# Design review: a minibinder against Deinococcus isochorismatase

The surface that this binder covers on Deinococcus isochorismatase is mostly loop, bordered by helical segments and a strand. It mixes exposed leucines and a tryptophan with several arginines and backbone groups open to hydrogen bonding. The 94-residue minibinder meets it with four strands and a loop.

Target sequence: MSDQIAQALLVLDAQRGDHQALEDADPRAADARLGIWRRAVTQARAGGVLVVFLQRDGAVGSDHEPLTRGWTLHPDFRVEERDVLLRVENDDAFTGSPLILELRSRGVSRLSVLALPGSAAEEATQQGAQQAGFAVSRWPEEGQ

Starting binder: MSKEEREKRDKELEKLVEKEKGEILKKLGVKKVRFYVDDEDINIVLGFPEGHAELDKNKKGINIQIIDVSAKPEDVTEFLFILLDIAKKFVKSQ

Folding the sequences together gives this model.
């Protein structure tokens, strides 16, 4: 796949609950990680890449319970008008969500995933993307 | 303050707002209000049928996001600041 105008960046673990443990334990490391992620999102937008935030709905009482602080996107991420924000209930963002439709309606054929290394969301969503027929790569593409 | 004490106070604040601001909540289409308030941070989320609005006050400043709501953004923003003031006063009165 060489058509970069048909690319999306899926941002999976961007909720405050996903980063809170590191923020509590090592705020400087948390800031550094979030800075890298924020730069990746900014670079994707500048390159005409569709940014898709996947906001997981968790169980009542969990760090991802809808409408709680942990469920909100970390404040370092701002959803812009051209971005897509989808609520999902599964680690595989493709399961039970309109993600395929959102991507295909925009002509997307190639995906990059931004997630916590080794997270269940990363692993499951990469598999779901491949099963749905998308080419999956790492962001930035040079680090593939 | 323990996490349990903060959560109890947050829920008391939520109930107070739902009771005292019910007419404004209905006018704006807000279905649910959630608070998080500690010594340094205040986070307010307004749930709408298809979206939400958030005010997050932390040491870096105030961030507001409004996602997929039908109410006018300026009305939602004004209400979020009203709720911020209520939250600050509520904590001081405790």
């Amino acid at each position: 796949m060489s058509d970069q105008i048909a690319q999306a960046l899926l941002v999976l673990d961007a909720q405050r609950g996903d980063h809170q443990a590191l923020e509590d334990a090592d705020p400087r490391a948390a800031d550094a990680r979030l800075g890298i992620w924020r730069r990746a999102v900014t670079q994707a937008r500048a390159g005409g890449v569709l940014v898709v935030f996947l906001q997981r709905d968790g169980a009542v009482g969990s760090d991802h319970e809808p409408l709680t602080r942990g469920w909100t996107l970390h404040p370092d991420f701002r959803v812009e008008e051209r971005d897509v924000l989808l609520r999902v209930e599964n680690d595989d963002a493709f399961t039970g969500s309109p993600l395929i439709l959102e991507l295909r309606s925009r002509g997307v054929s190639r995906l990059s995933v931004l997630a916590l290394p080794g997270s269940a969301a990363e692993e499951a969503t990469q598999q779901g993307a491949q099963q749905a027929g998308f080419a999956v790569s790492r962001w930035p593409e040079e680090g593939q | 303050m323990s996490k349990e004490e903060r959560e109890k106070r947050d829920k008391e604040l939520e109930k107070l707002v739902e009771k005292e601001k019910g007419e404004i909540l209905k006018k704006l289409g807000v279905k649910k209000v959630r608070f998080y308030v500690d010594d340094e941070d205040i986070n307010i989320v307004l749930g709408f049928p298809e979206g939400h609005a958030e005010l997050d006050k932390n040491k870096k400043g105030i961030n507001i996001q409004i996602i997929d709501v039908s109410a006018k953004p300026e009305d939602v923003t004004e209400f979020l600041f009203i709720l911020l003031d209520i939250a600050k006063k509520f904590v001081k009165s405790q």

All structures and effects described here come from computation, and none from experiment. Each candidate mutates the binder that is the running best at that point and is compared with it.

## The strands facing the target's loop

Candidate 1 changes V to I at position 45 and N to D at position 63, and the modelled interaction stays about as strong. On strand 2, the larger isoleucine keeps valine's contact with target L67 and also reaches target T68 and T72. On strand 4, D63 lies against target P75 and gives up the hydrogen bond that N63 makes to target R78. Elsewhere, binder E54 gains a salt bridge to target R16, while binder Y36 leaves target R69. Gains and losses may cancel, and the starting design remains the running best.

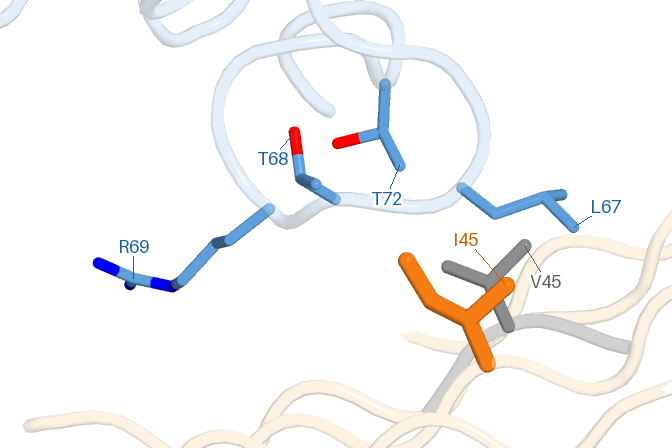
V to I at position 45, with the old side chain in gray, the new one in orange, and target L67, T68, R69 and T72 in blue. In every panel, a dashed line is a polar contact in that particular model; the text goes by what most predictions agree on, which may be fewer bonds.

Candidate 2, with K to W at position 32 and I to L at position 67, is predicted to destabilize the complex severely. In the running best, K32 on strand 1 rests on target L67, and I67 on strand 4 rests on target L85. The mutant cannot be placed reliably on the target, so there are no new contacts to show which mutation is responsible.

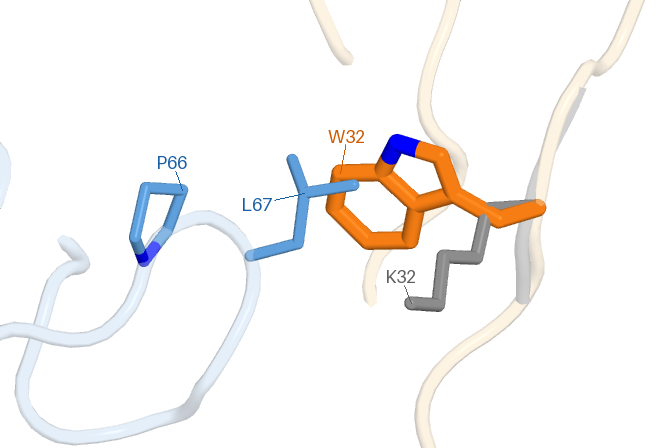
K to W at position 32, overlaid on the earlier design's pose beside target P66 and L67.

Candidate 3 carries K to H at position 32 and I to M at position 67. The modelled interaction gets weaker. Both side chains keep the same partners, target L67 and L85 respectively, and the contact that disappears is the hydrogen bond from binder N63 to target R78. That is an incomplete explanation, since candidate 1 loses the same bond without a net cost.

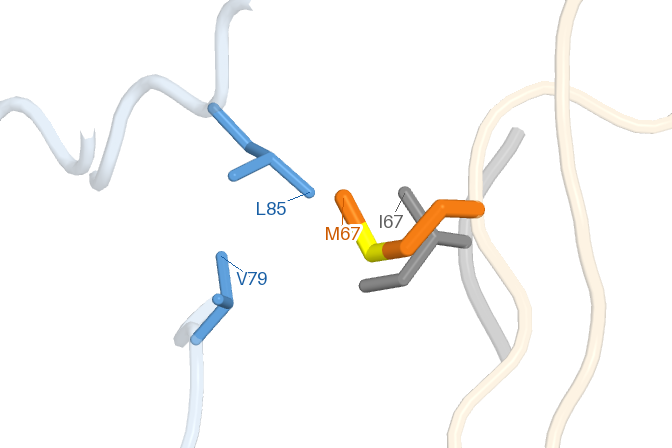
I to M at position 67, with target V79 and L85.

In candidate 4, H to L at position 52 and N to Q at position 63 make the modelled interaction much weaker. Beforehand, H52 on strand 3 sits against target W71, and N63 hydrogen bonds to target R78. Afterwards, no trustworthy arrangement of the two proteins emerges. Leucine removes a flat, polar ring and glutamine moves an amide outward by one carbon, and either could spoil the fit.

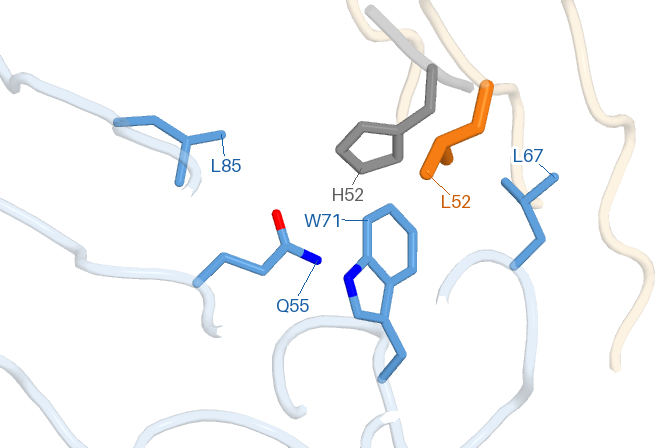
H to L at position 52, near target Q55, L67, W71 and L85.

## Around target R16, T68 and R69

Candidate 5 combines Y to F at position 36 with N to D at position 43, and is predicted to stabilize the complex. Both original residues lean on target R69. Without its hydroxyl, the ring at position 36 contacts target T68 as well as R69, while the new carboxylate at position 43 forms a salt bridge with target R16.

The binder also shifts. Its R34 gains a hydrogen bond to the backbone of target L67, its V45 moves from target L67 to W71, and its H52 gains a hydrogen bond to target R87. Salt bridges from binder R34 to target E65 and from binder D41 to target R69 are lost. The new seating plausibly outweighs those losses, though neither mutation can be credited alone. Both are carried forward in the new running best.

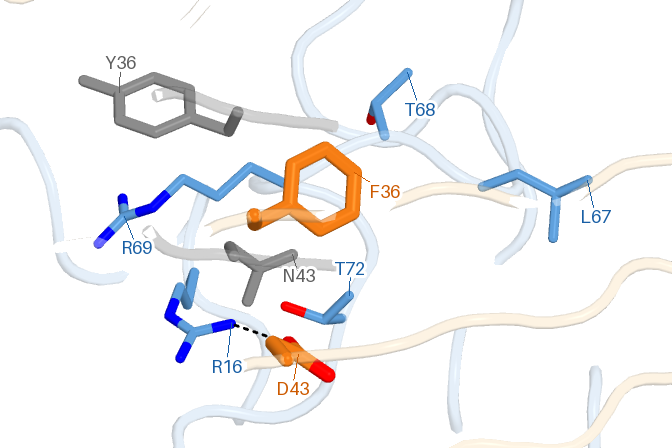
Y to F at position 36 and N to D at position 43, with target R16, L67, T68, R69 and T72.

With F to Y at position 36 and E to D at position 54, candidate 6 has a far weaker modelled interaction. Tyrosine keeps the ring's contacts with target T68 and R69 and adds a hydrogen bond to the backbone of target L67. The shorter D54 still touches target T72. However, binder D43 switches from target R16 to R69, binder V45 returns from target W71 to L67, and binder H52 loses its bond to target R87. Undoing these contacts appears to cost more than the added hydrogen bond supplies.

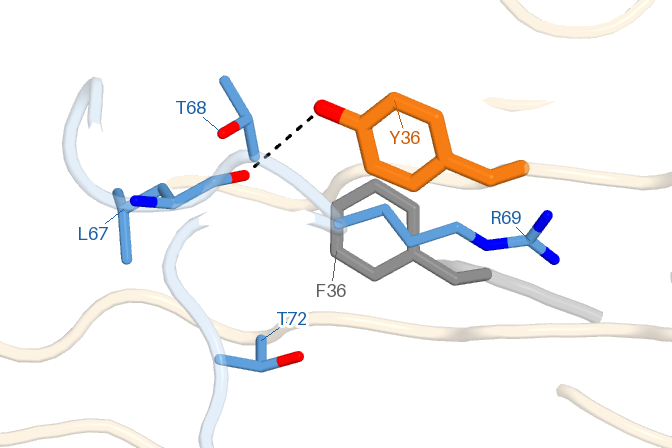
F to Y at position 36, beside target L67, T68, R69 and T72.

Candidate 7 introduces F to T at position 36 and D to R at position 56, a pair predicted to destabilize the complex. The small threonine touches target R69 but no longer T68. On strand 3, R56 exchanges aspartate's salt bridge with target R16 for hydrogen bonds to the backbone of target L73, H74 and F77. Binder E54 also leaves target T72. The new bonds seem not to make up for the lost packing and charge pairing.

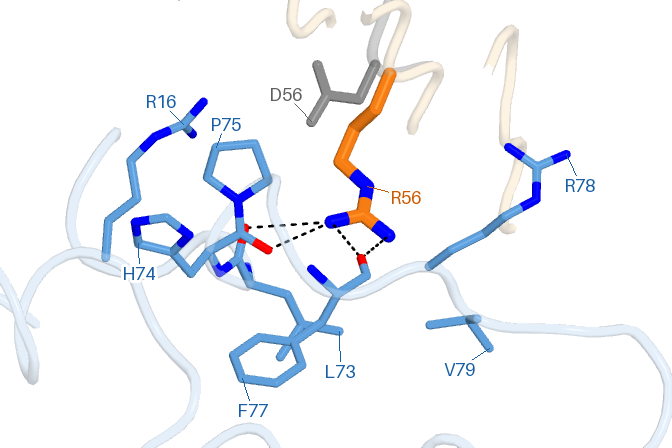
D to R at position 56, with target residues including R16, L73, H74 and F77.

Candidate 8 changes R to N at position 34 and D to S at position 56, and the modelled interaction weakens sharply. N34 preserves the hydrogen bond to the backbone of target L67 but lacks the long arginine's packing against that residue. S56 offers target R16 a neutral hydrogen bond in place of a salt bridge. Binder V45 also parts from target W71, and binder H52 from target R87, which suggests that preserving local hydrogen bonds is not enough.

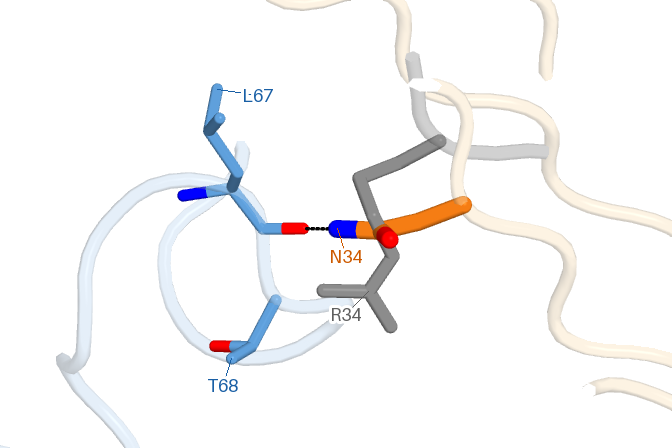
R to N at position 34, next to target L67 and T68.

F to M at position 36 and D to N at position 56, together in candidate 9, are predicted to destabilize the complex greatly. Methionine touches target T68 and R69 just as phenylalanine does, although a flexible chain may fit them less snugly than a ring. The uncharged N56 loses the salt bridge to target R16 and rests on target P75, and binder N63 loses its bond to the backbone of target V79. New links from binder D41 to target R16 and from binder E54 to target Q55 apparently do not compensate.

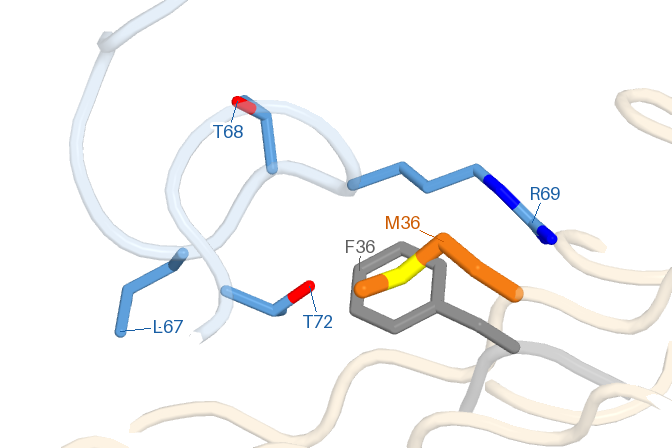
F to M at position 36, with target L67, T68, R69 and T72.

Candidate 10 takes F to Q at position 36 and I to Q at position 67. Its modelled interaction is much weaker. Q36 touches target T68 and hydrogen bonds to the backbone of target R69 instead of packing against that residue. Q67 stays on target L85, where an amide is probably a poor partner for a leucine. The binder shifts, with its D43 losing target R16, its V45 losing target W71, and its R34 trading the bond to the backbone of target L67 for a salt bridge with target E65.

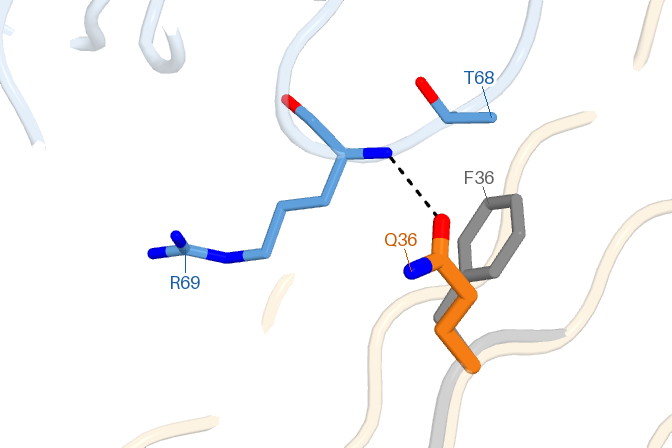
F to Q at position 36 near target T68 and R69, with the old binder overlaid on the new pose.

## The binder's loop and strand 4

Candidate 11 takes K to R at position 60 and I to L at position 67, and the modelled interaction gets stronger. Like lysine, R60 forms a salt bridge with target D76 while lying near the positive charge of target R38, but it also packs against that arginine, as flat guanidinium groups can. Binder L67 extends the contact with target L85 to L86 and R87, and binder N58 gains a hydrogen bond to the backbone of target P75.

Broader packing at either site could explain the gain. The same leucine appears in candidate 2, so its effect there may be masked by the tryptophan or depend on the rest of the binder. Both mutations are kept, and candidate 11 becomes the running best.

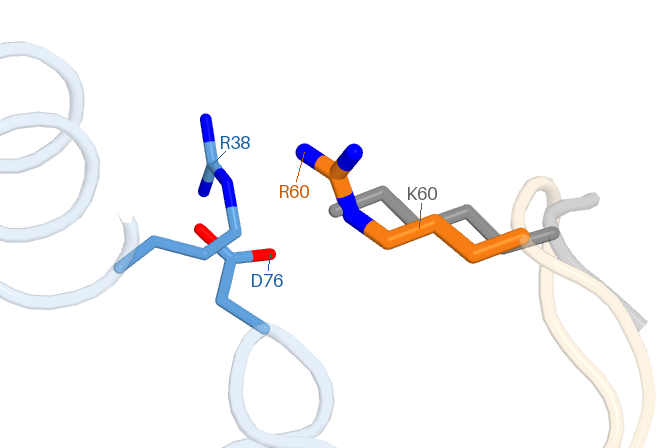
K to R at position 60, with target R38 and D76.

For candidate 12, F to E at position 36 and R to V at position 60, a large destabilization of the complex is predicted. F36 covers target T68, R69 and T72 in the running best, whereas glutamate packs only against T68 and hydrogen bonds to the backbone of R69. V60 finds no lasting partner, leaving target D76 and R38 behind. As the binder shifts, its D43 loses the salt bridge to target R16 and its H52 the bond to target R87, so the damage is probably spread across the interface.

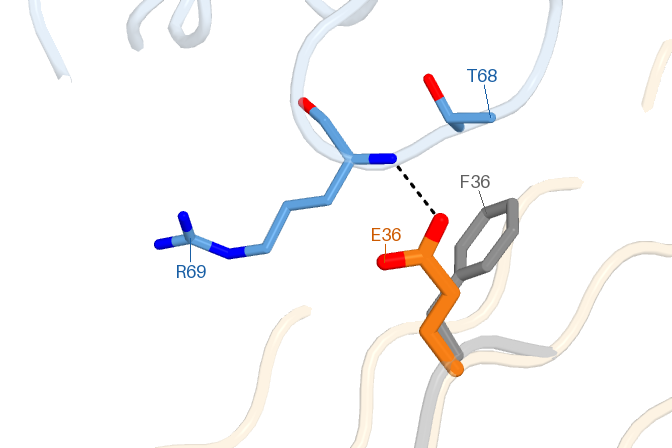
F to E at position 36 beside target T68 and R69, with the old binder superimposed on the new pose.

Candidate 13 pairs R to L at position 60 with N to Y at position 63, which weakens the modelled interaction. Like asparagine, Y63 lies against target R78 and bonds to the backbone of target V79. L60 cannot form the salt bridge with target D76 and only grazes target R78. Hydrogen bonds from binder N58 to target P75 and from the backbone of binder I62 to target R78 also vanish, suggesting that this stretch of the binder sits more loosely.

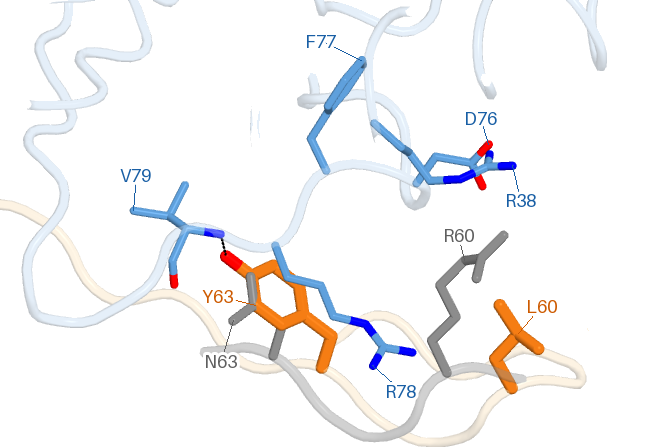
N to Y at position 63 and R to L at position 60, with target R38, D76, F77, R78 and V79.

Candidate 14, R to P at position 60 with G to Y at position 61, is predicted to destabilize the complex strongly. Proline gives up target D76 and R38 and merely brushes target V79. Tyrosine lies against target V79, where glycine has only a faint contact with target R78. The binder shifts and again loses the hydrogen bonds of its N58 and I62. Adding proline and removing glycine both restrict the backbone, which may distort the loop.

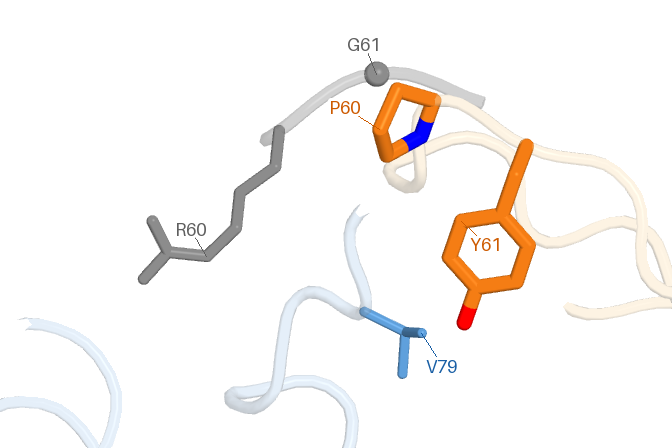
R to P at position 60 and G to Y at position 61 near target V79, with the old binder overlaid on the new pose.

## Across the sheet: target R69, W71 and R78

Candidate 15 makes the mutations F to E at position 36 and D to N at position 43, and the modelled interaction gets far weaker. E36 again replaces the ring's broad packing with a contact to target T68 and a bond to the backbone of target R69. The neutral N43 leaves target R16 for R69, the binder shifts, and its H52 separates from target R87. Binder E54 picks up a salt bridge to target R16, so pairing that arginine with an acid seems insufficient by itself.

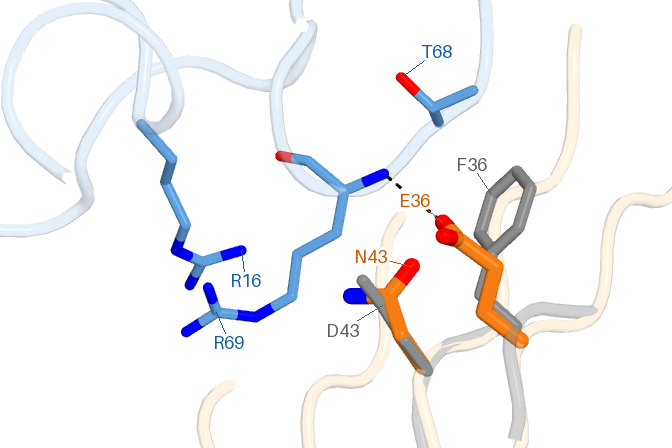
F to E at position 36 and D to N at position 43 near target R16, T68 and R69, with the old binder placed on the new pose.

V to R at position 45 and H to Q at position 52 give candidate 16, which is predicted to destabilize the complex heavily. In the running best both positions rest on target W71, and H52 also packs against and hydrogen bonds to target R87. The mutant has no dependable placement. A long, charged side chain may fit poorly where valine sits, or the histidine ring may be missed, but no contacts are available to decide.

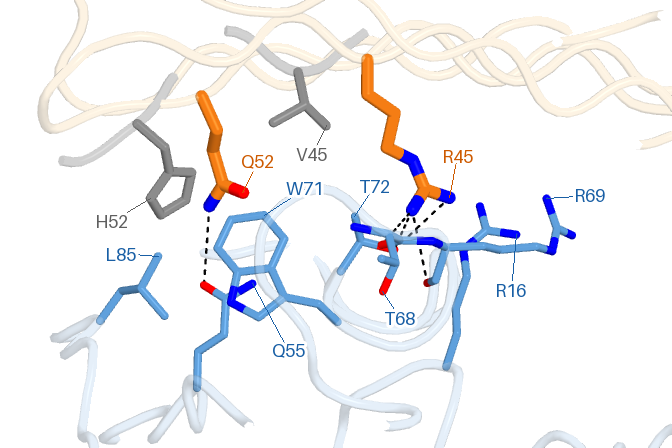
V to R at position 45 and H to Q at position 52, among target residues including R16, Q55, W71 and L85.

Candidate 17 has H to I at position 52 and N to Q at position 63. The modelled interaction becomes much weaker. Isoleucine retains target W71 but loses target R87, having no side-chain group with which to hydrogen bond. Q63 only skims target P75 and R78 and lacks asparagine's bond to the backbone of target V79. Binder N58 and I62 lose their hydrogen bonds too, and a salt bridge from binder D56 to target R16 appears too little to offset these losses.

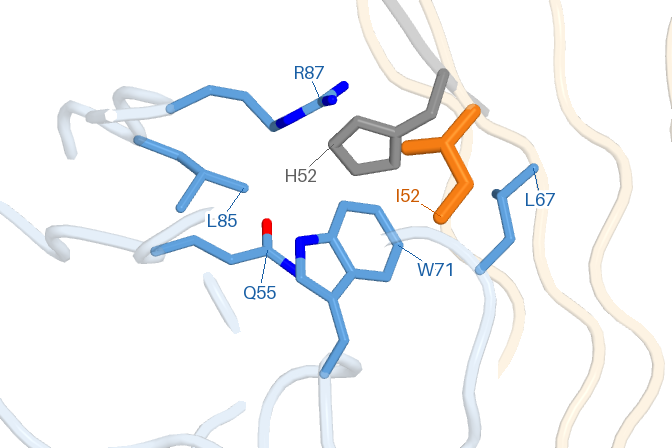
H to I at position 52, with target Q55, L67, W71, L85 and R87.

In candidate 18, F to L at position 36 and N to D at position 63 are predicted to destabilize the complex greatly. Leucine keeps target R69 but reaches neither T68 nor T72. D63 forms a salt bridge with target R78 in place of the bond to the backbone of target V79, and the hydrogen bonds of binder N58 and I62 disappear. D63 is tolerated in candidate 1, so the cost here may come from the lost ring or from the different surroundings of position 63.

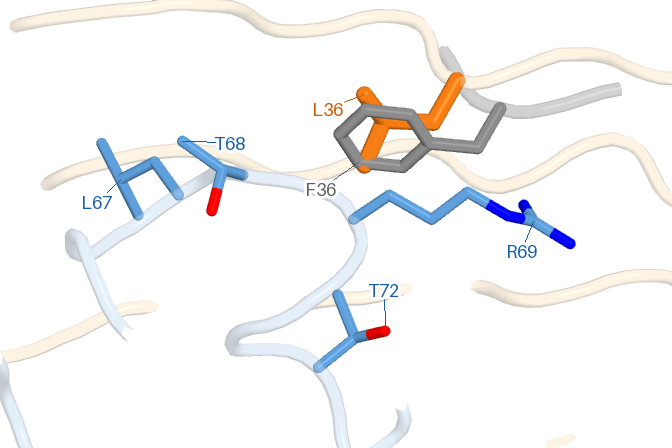
F to L at position 36, beside target L67, T68, R69 and T72.

## The interface as a whole

The best design overall is candidate 11, whose modelled interaction is far stronger than that of the start and whose interface is predicted with confidence. It carries Y to F at position 36, N to D at position 43, K to R at position 60 and I to L at position 67.

Final binder: MSKEEREKRDKELEKLVEKEKGEILKKLGVKKVRFFVDDEDIDIVLGFPEGHAELDKNKRGINIQILDVSAKPEDVTEFLFILLDIAKKFVKSQ

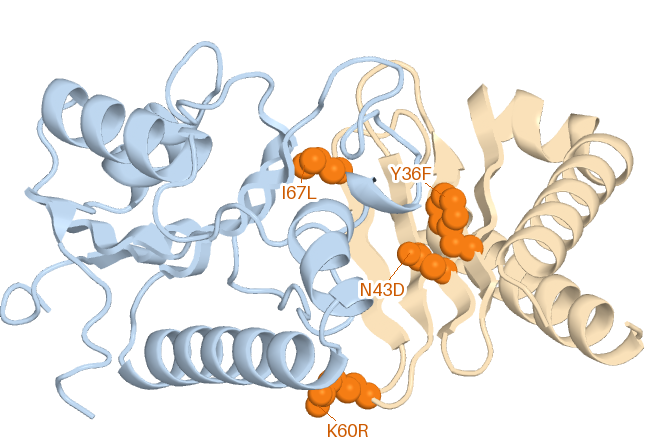
The whole final complex, with the target in pale blue, the binder in pale orange, and side chains that differ from the start as orange spheres.

Because every candidate changes two positions, the preferences at individual sites are inferences. On strands 1 and 2, the predictions favor phenylalanine at position 36 across target T68, R69 and T72, aspartate at position 43 facing target R16, and arginine at position 34 along target L67. Against target W71 they favor a small hydrophobic residue at position 45 and histidine at position 52, which also bonds to target R87. On the loop and strand 4, they favor arginine at position 60 for target D76 and R38, asparagine at position 63 for target R78 and V79, and leucine at position 67 across target L85 to R87.

The predictions argue against polar or non-aromatic replacements for binder F36, against removing the ring at position 52 or the charge at position 60, and against replacing the aspartate at position 56, although its salt bridge is not among the final contacts. Several candidates gain a salt bridge or hydrogen bond and still have a weaker modelled interaction. On this arginine-rich surface, the predictions favor keeping broad packing and the hydrogen bonds along target P75 to V79 over adding charge pairs at their expense.